Student: A loop glutamate stands out at this site on a putative pre-16S rRNA nuclease from Mycoplasmatota, with arginines and a tyrosine from an antibody Fv gathered around it.

The target sequence is: MRKLALDLGSKSCGFAITDYFEIIPSGLENFIYTEGQFDEVLNRIEYWLNQYKNEIDGLVIGYPLKISGEKSQTTLMVEVFIELIKTKFNLPIVLINEQYSTKRAQETLMSAGLNNKKRKQFKDKLAAVFILQDYLDYYKK

The starting design is: VH: QVQLVQSGAEVKKPGASVKVSCKASGYLFVLYVMHWVRQAPGQGLEWMGYILPIVNKIKYNEKFRGKATMTSDTSASTAYMELSSLRSDDTAVYYCARNAEFSSSLAYWGQGTTVTVSS VL: DIVMTQSPSTLSASVGDRVTITCKASQDVRRYLAWYQQKPGKAPKLLISDADSLESGVPSRFSGSGSGTEFTLTISSLQPDDFATYFCQQHFSFPYTFGQGTKLEIK

A model of the two together, with the target as the first chain:
């Protein structure tokens, strides 16, 4: 079945999804939300679960650690968010350590020739695709 | 607005090769799967395979493995399909097509490239 | 490979008619069935994805239904612009496969 990947930022969340056979990672959206209002993101997760007719059987969440392994403010935010997901959804969660996902996304968009404006539009969606690809390469067999 | 513009018609002899291009605009090329579909004269549609540029993932329909080679140039937002060792039954219109925003259905199509293999 | 079989192969109808084209999959494709319209010398045009989801800009006289192995495309009141060839396609499992087509002709 499908996996839904999230790259949560403070003001936006990137979404990506697999096909039914978990072969292709596809970007879904860069969801803009009100900082601190995680209910907006939870409602968006529910929206995507319903759009895919309950074919999503797991969540893949980017877990940002500093290169040192220390927790950042973003790490702590994601941990709070994960607990909210667990209270609302009965879905398995896989965490993907994504120390460089935003930087990889920026570098990919630069190599594709996009200007700064376009790169900002797509970076979280692209990071979510990279998170999902890492899941497919190393966690699904 | 999404546009896919393909290279022009080709006439080739058996044994030659041909490279069809598909230039994309109006969207972020690397994020979407590009499919190739062929239609022989008076025939239906056949899915040939796809390329996903962001992760350089390619899948061929087994019928076309070894016949078709799919590549892309991310800086030019262009997908390519090369057909090798052409035979008369490779005569067809070749389409590139991109998936819909939230579905794997084929929402956007190039105008098609006619490849004629004559001898 | 999943074989997609359309019926009828050719359909003659008049402006104003209600027409139905059927598509049968050799295996369960769930809802992952698309319908395309193709006119001579043109690329296919996506009408319906996911069995019943009408694409933006497609007239509401087009509708789709079905799931699993049996699907229908319905045109509620045929217009002159609707005379074309129609293809179903499963977009569930690789390789994606198309029906052989249904040519809709003016009577």
């Amino acid at each position: 079945m499908r996996k839904l990947a999230l790259d949560l930022g403070s003001k936006s969340c990137g979404f990506a999804i697999t096909d039914y056979f978990e072969i292709i990672p596809s970007g879904l959206e860069n969801f803009i939300y009100t900082e601190g209002q995680f209910d907006e993101v939870l409602n968006r997760i529910e929206y995507w679960l319903n759009q895919y007719k309950n074919e999503i059987d797991g969540l893949v969440i980017g877990y940002p650690l500093k290169i040192s392994g220390e927790k950042s403010q973003t790490t702590l935010m994601v941990e709070v968010f994960i607990e909210l997901i667990k209270t609302k959804f009965n879905l398995p969660i896989v965490l993907i350590n994504e120390q460089y996902s935003t930087k990889r996304a920026q570098e990919t968009l630069m190599s594709a020739g996009l200007n700064n404006k376009k790169r900002k539009q797509f970076k979280d969606k692209l990071a979510a695709v990279f998170i999902l690809q890492d899941y497919l390469d190393y966690y699904k067999k | 607005q999404v546009q896919l513009v393909q290279s022009g018609a080709e006439v080739k002899k058996p044994g030659a090769s041909v490279k069809v291009s598909c230039k994309a605009s109006g969207y972020l090329f690397v994020l979407y799967v590009m499919h190739w579909v062929r239609q022989a004269p008076g025939q239906g549609l056949e899915w040939m395979g796809y390329i996903l540029p962001i992760v350089n993932k390619i899948k061929y329909n087994e019928k076309f493995r070894g016949k078709a080679t799919m590549t892309s140039d991310t800086s030019a937002s262009t997908a390519y399909m090369e057909l090798s060792s052409l035979r008369s039954d490779d005569t067809a219109v070749y389409y590139c097509a991109r998936n819909a925003e939230f579905s794997s259905s084929l929402a956007y199509w190039g105008q098609g490239t006619t490849v004629t293999v004559s001898s | 490979d999943i074989v997609m079989t359309q019926s009828p192969s050719t359909l003659s109808a008049s402006v104003g008619d209600r027409v139905t084209i059927t598509c049968k999959a050799s295996q369960d494709v769930r809802r992952y069935l698309a319908w395309y319209q193709q006119k001579p010398g043109k690329a296919p045009k996506l009408l319906i994805s996911d069995a019943d989801s009408l694409e933006s800009g497609v007239p509401s006289r087009f509708s789709g239904s079905g799931s699993g192995t049996e699907f229908t495309l319905t045109i509620s009141s045929l217009q002159p612009d609707d005379f074309a060839t129609y293809f179903c396609q499963q977009h569930f499992s690789f390789p994606y496969t198309f029906g052989q087509g249904t040519k809709l002709e003016i009577k």

What surrounds that glutamate?

Tutor: That is target E55, which meets VL R30, R31 and Y32, numbering sequentially along each chain. VL also covers target Y20 and F21. VH reaches the target's I23 to P25 stretch and a largely nonpolar helical surface that includes F122, L126 and F130. All structures and outcomes here are computed, not measured.

Student: Say we put VH L52N and VL Y32F into the binder. Gain, loss or no real change?

Tutor: A large predicted loss. In the starting design, VH L52 rests on target P25, and VL Y32 hydrogen bonds to target R2 and E55. Asparagine makes the first position polar, and phenylalanine removes the hydroxyl from the second. Either could matter, but the variant has no reliable modelled placement to inspect.

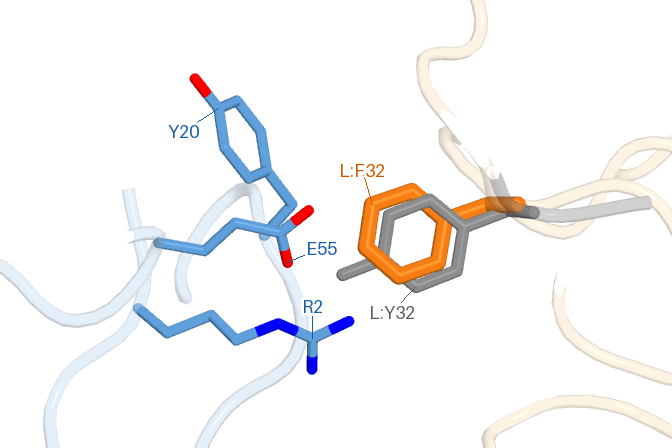
VL Y32F near target R2, Y20 and E55, with the old side chain gray, the new one orange and target residues blue. In every panel, a dashed line is a polar contact in that particular model; a bond that most other predictions lack is treated as absent in the text.

Student: Does VL Y32N with VL F92L do anything to binding?

Tutor: Yes, it is predicted to weaken it greatly. Both aromatic rings go, one from beside target E55 and the other from against target Y20 and F21. The smaller replacements may not reach or cover those partners, though the complex is too uncertain to show new contacts.

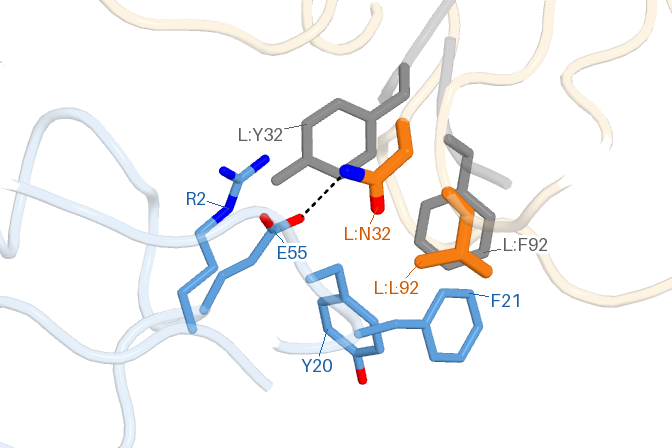
VL Y32N and F92L with target R2, Y20, F21 and E55.

Student: Does VL R30K with VL F92N tend to improve or spoil binding?

Tutor: It spoils predicted binding badly. VL R30 lies against target Y20 and forms a salt bridge with target E55. Lysine keeps the charge but lacks arginine's broad, flat end, while asparagine removes another nonpolar surface from beside target Y20. No dependable arrangement emerges, and the edits' effects cannot be separated.

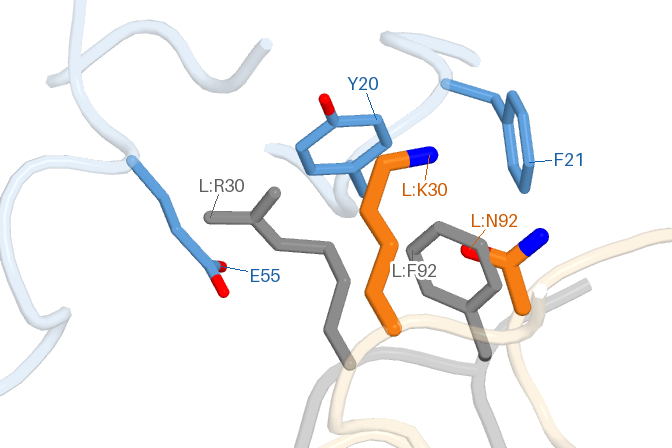
VL R30K and F92N with target Y20, F21 and E55.

Student: Following VH L28I and VL F92Y, how does the binder compare with the best design so far?

Tutor: It is predicted to bind worse. VH L28 nestles against target L109, L114 and F122, whereas isoleucine, branching nearer the backbone, misses L109. VL Y92 still meets target Y20 and F21. The lost packing is a plausible cause, but the added hydroxyl could also carry a cost.

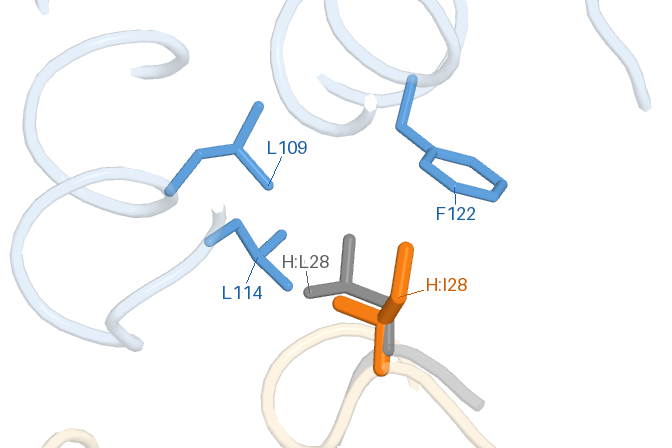
VH L28I with target L109, L114 and F122.

Student: How should a variant with VH L28V and VH L31S rank?

Tutor: Far below the starting design in the predictions. Valine shortens the side chain facing target L109, L114 and F122. Serine replaces a leucine lying against target K125 and L126. Shrinking both may leave this surface poorly covered, although the new contacts cannot be assigned with confidence.

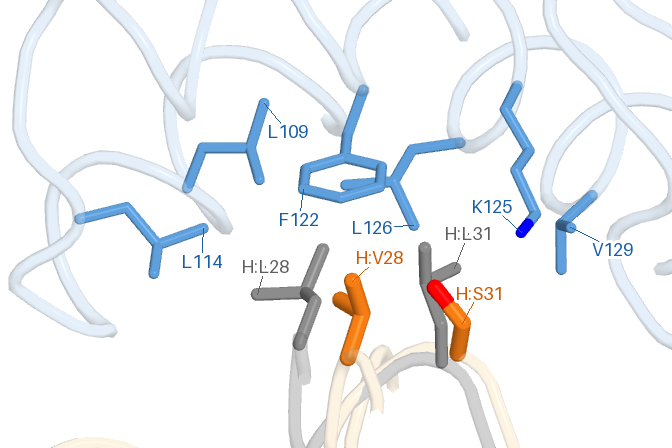
VH L28V and L31S with target L109, L114, F122, K125 and L126.

Student: I need a binder at least as good as the best design so far. Does VH I54L with VH K57Q clear that bar?

Tutor: Yes, it is predicted to surpass it, so both edits carry forward. Leucine covers target L126, V129 and F130 as isoleucine does, and glutamine keeps lysine's hydrogen bond to the backbone of target I23. With the partners unchanged, the contacts don't explain the gain, and neither edit can take sole credit.

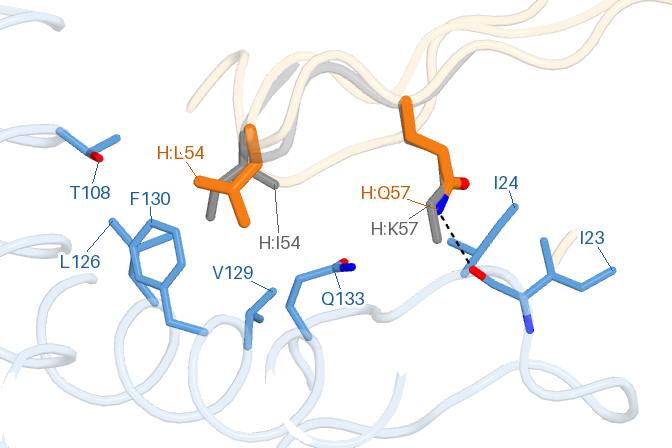
VH I54L and K57Q with target I23, L126, V129 and F130.

Student: Say we add VH F102Y. Gain, loss or no real change?

Tutor: No real predicted change, so phenylalanine stays. Either ring sits against target L28 and W48. The tyrosine variant also shows a backbone hydrogen bond to target Y52, without evident benefit. The shared ring probably supplies what this patch needs.

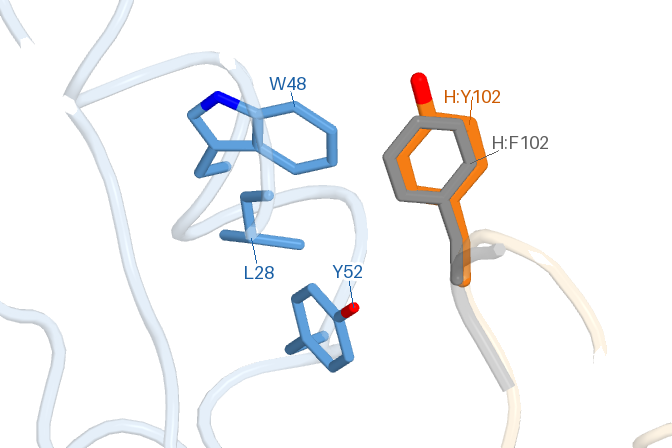
VH F102Y with target L28, W48 and Y52.

Student: Does VL F92N with VL F94M affect binding at all?

Tutor: Yes, it weakens predicted binding. VL N92 keeps target F21 but loses Y20, and VL M94 keeps target I23 but loses I24. Elsewhere, VH V33 leaves target I24, and VL R30 loses its packing and salt bridge with target E55. One or both rings may help seat neighbouring residues.

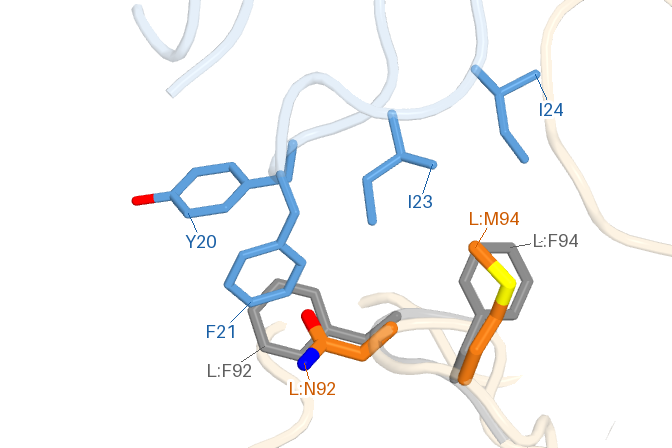
VL F92N and F94M with target Y20, F21, I23 and I24.

Student: Would VH Y32F tend to improve or spoil things?

Tutor: Neither, by the prediction, and it is not kept. This tyrosine only grazes target K125, and phenylalanine makes no lasting contact. VH L28 also slips off target L109 without a clear penalty, which cautions against blaming that contact alone for the earlier result involving VH L28I.

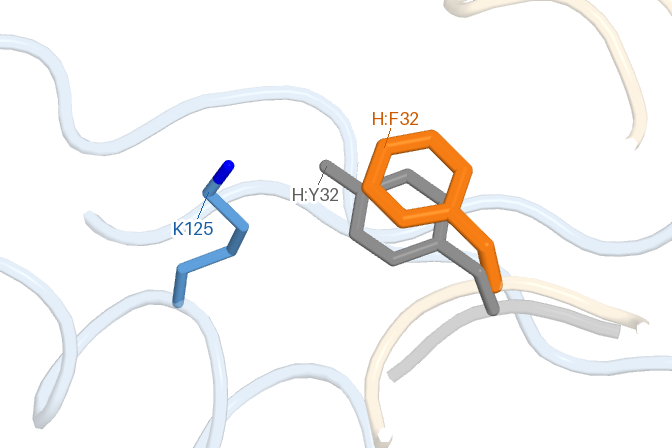
VH Y32F with target K125.

Student: After VH L31Y and VH Y50F, how does the binder compare?

Tutor: Its predicted binding is far worse. VH Y31 retains target K125 and L126, reaches target G27, and adds hydrogen bonds to K125 and the G27 backbone. VH F50 still touches target I24. These contacts don't account for the drop. Extra bulk at VH 31 or the missing hydroxyl at VH 50 might be responsible.

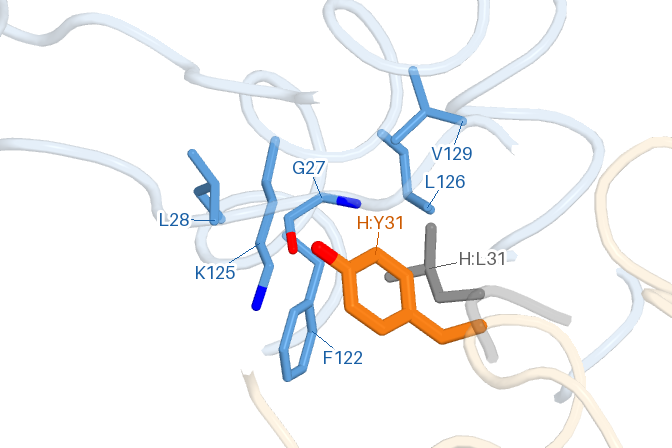
VH L31Y with target G27, K125 and L126.

Student: Where does VH L28G rank against the best design so far?

Tutor: Below it in predicted binding. Glycine has no side chain to lay against target L109, L114 and F122, and makes no persistent contact. Because this edit comes alone, it is more direct evidence that leucine is useful here, probably by covering that nonpolar patch, though glycine may also loosen the loop.

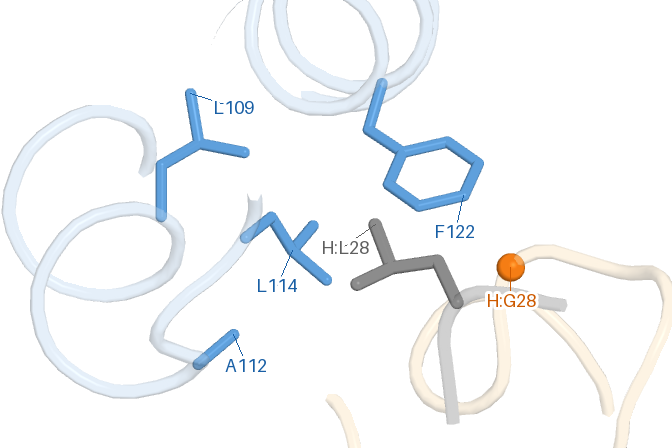
VH L28G with target L109, A112, L114 and F122.

Student: Does VH L31E at least match the best design so far?

Tutor: Yes, it is predicted to bind better, and it carries forward. Leucine's packing against target K125 and L126 gives way to a salt bridge with K125. VH V55 also gains contact with target P25 and F130. Pairing with the lysine's positive charge seems more useful than lying along it, though the shift at VH V55 may contribute.

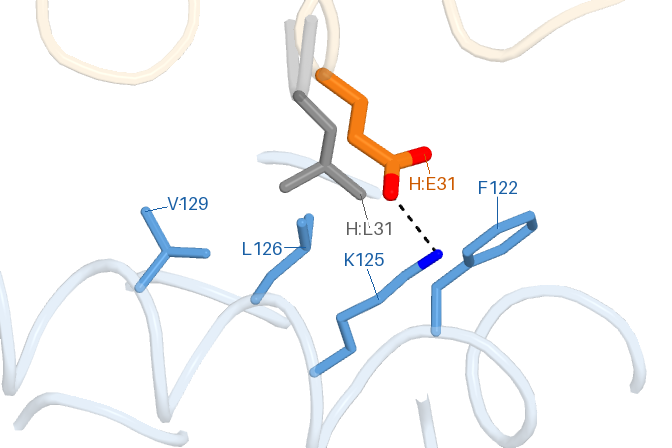
VH L31E with target F122, K125, L126 and V129.

Student: Suppose we introduce VL Y32H and VL F92I. Gain, loss or no change?

Tutor: A predicted loss. Histidine keeps a hydrogen bond to target E55 but loses tyrosine's packing there and its bond to target R2. Isoleucine still meets target Y20 and F21. Among other shifts, VL R31 moves away from the like charge of target R2 but loses its salt bridge with E55. A thinner polar network could explain the result, though neither edit is isolated.

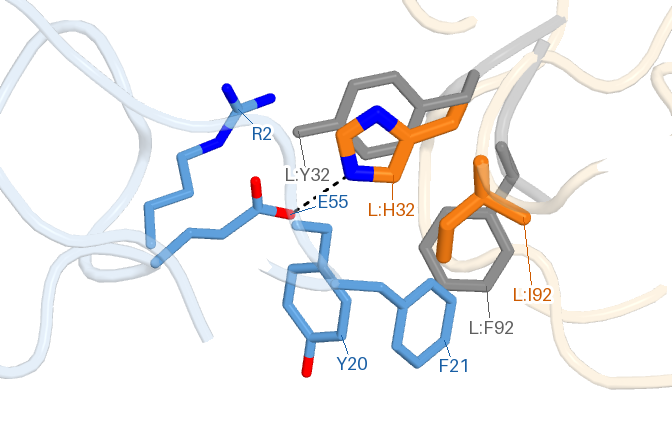
VL Y32H and F92I with target R2, Y20, F21 and E55.

Student: Does VH V55S do anything to binding?

Tutor: Yes, it is expected to weaken it. Valine touches target P25, F130 and Q133. Serine keeps only Q133, adding a hydrogen bond to it, while VH T74 picks up target A112. These additions apparently cannot repay the lost nonpolar packing, perhaps because water already offers serine good hydrogen bonds.

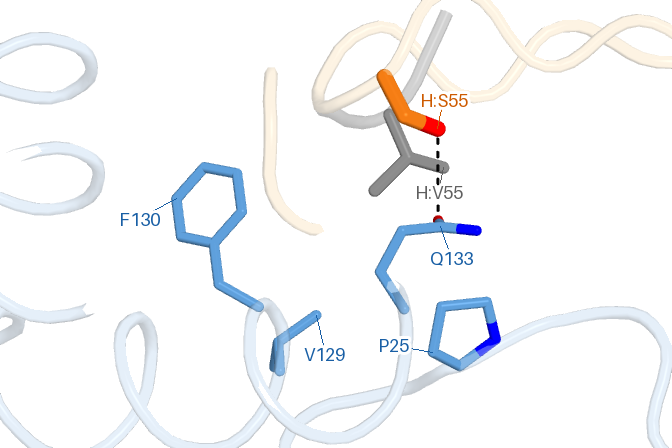
VH V55S with target P25, V129, F130 and Q133.

Student: Is VH Q57I likely to improve or spoil binding?

Tutor: It is predicted to spoil it severely. Glutamine hydrogen bonds to the backbone of target I23, while isoleucine merely brushes target I23 and Q133. VH V55 also loses target P25. Lysine and glutamine both make that bond, suggesting this position suits a long side chain with a hydrogen bond donor.

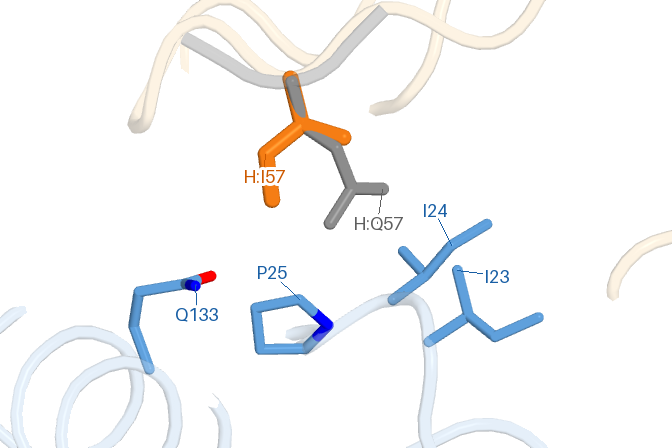
VH Q57I with target I23, I24, P25 and Q133.

Student: Following VH L52S and VH S104E, how does the binder compare with the best design so far?

Tutor: It is predicted to bind comparably, and the edits are not kept. VH S52 gives up target P25. VH 104, previously without a steady partner, now forms a salt bridge with target R2 and touches target D19. VL Y32 gains packing against target R2 and Y20, but VH V55 loses target P25 and F130, and VH Q57 loses its bond to target I23. Gains and losses may cancel.

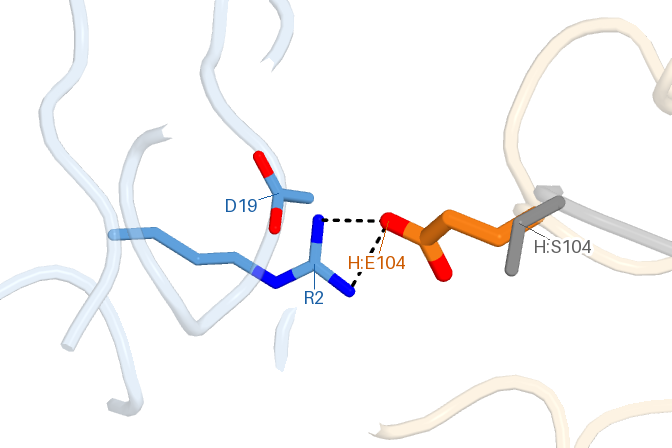
VH S104E with target R2 and D19.

Student: Which design is best overall?

Tutor: The one carrying VH L31E, I54L and K57Q, which is predicted to bind far better than the start and has a confidently modelled interface.

Its sequence is: VH: QVQLVQSGAEVKKPGASVKVSCKASGYLFVEYVMHWVRQAPGQGLEWMGYILPLVNQIKYNEKFRGKATMTSDTSASTAYMELSSLRSDDTAVYYCARNAEFSSSLAYWGQGTTVTVSS VL: DIVMTQSPSTLSASVGDRVTITCKASQDVRRYLAWYQQKPGKAPKLLISDADSLESGVPSRFSGSGSGTEFTLTISSLQPDDFATYFCQQHFSFPYTFGQGTKLEIK

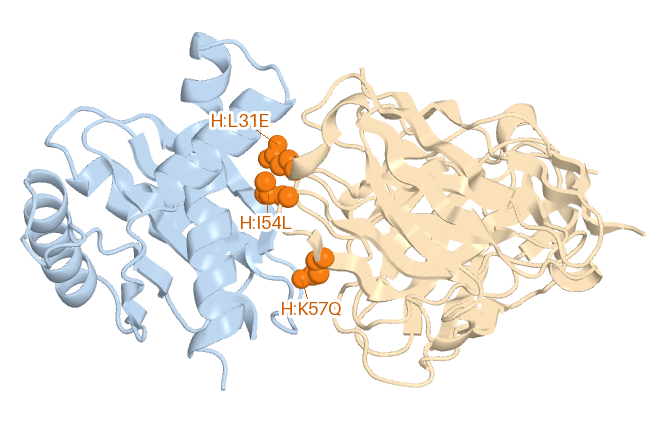
The whole final complex, with the target pale blue, the binder pale orange and the side chains from VH L31E, I54L and K57Q as orange spheres.

Student: So what does this target want from a binder?

Tutor: The predictions favor nonpolar coverage combined with well-placed polar partners. Single edits give the clearest support: leucine at VH 28 for the patch around target F122, glutamate at VH 31 for target K125, valine at VH 55 for target P25 and F130, and a donor such as glutamine at VH 57 for the target I23 backbone. VH L54 covers the helix bearing target V129, and either phenylalanine or tyrosine at VH 102 serves against target W48.

The evidence for VL comes only from paired edits. It favors keeping VL R30 and Y32 around target E55, and VL F92 and F94 along the target's Y20 to I24 loop.

The predictions discourage stripping the side chain from VH 28, putting serine at VH 55, or replacing the donor at VH 57 with a nonpolar branch. They also warn against trusting a new hydrogen bond or salt bridge without checking what the rest of the interface gives up for it.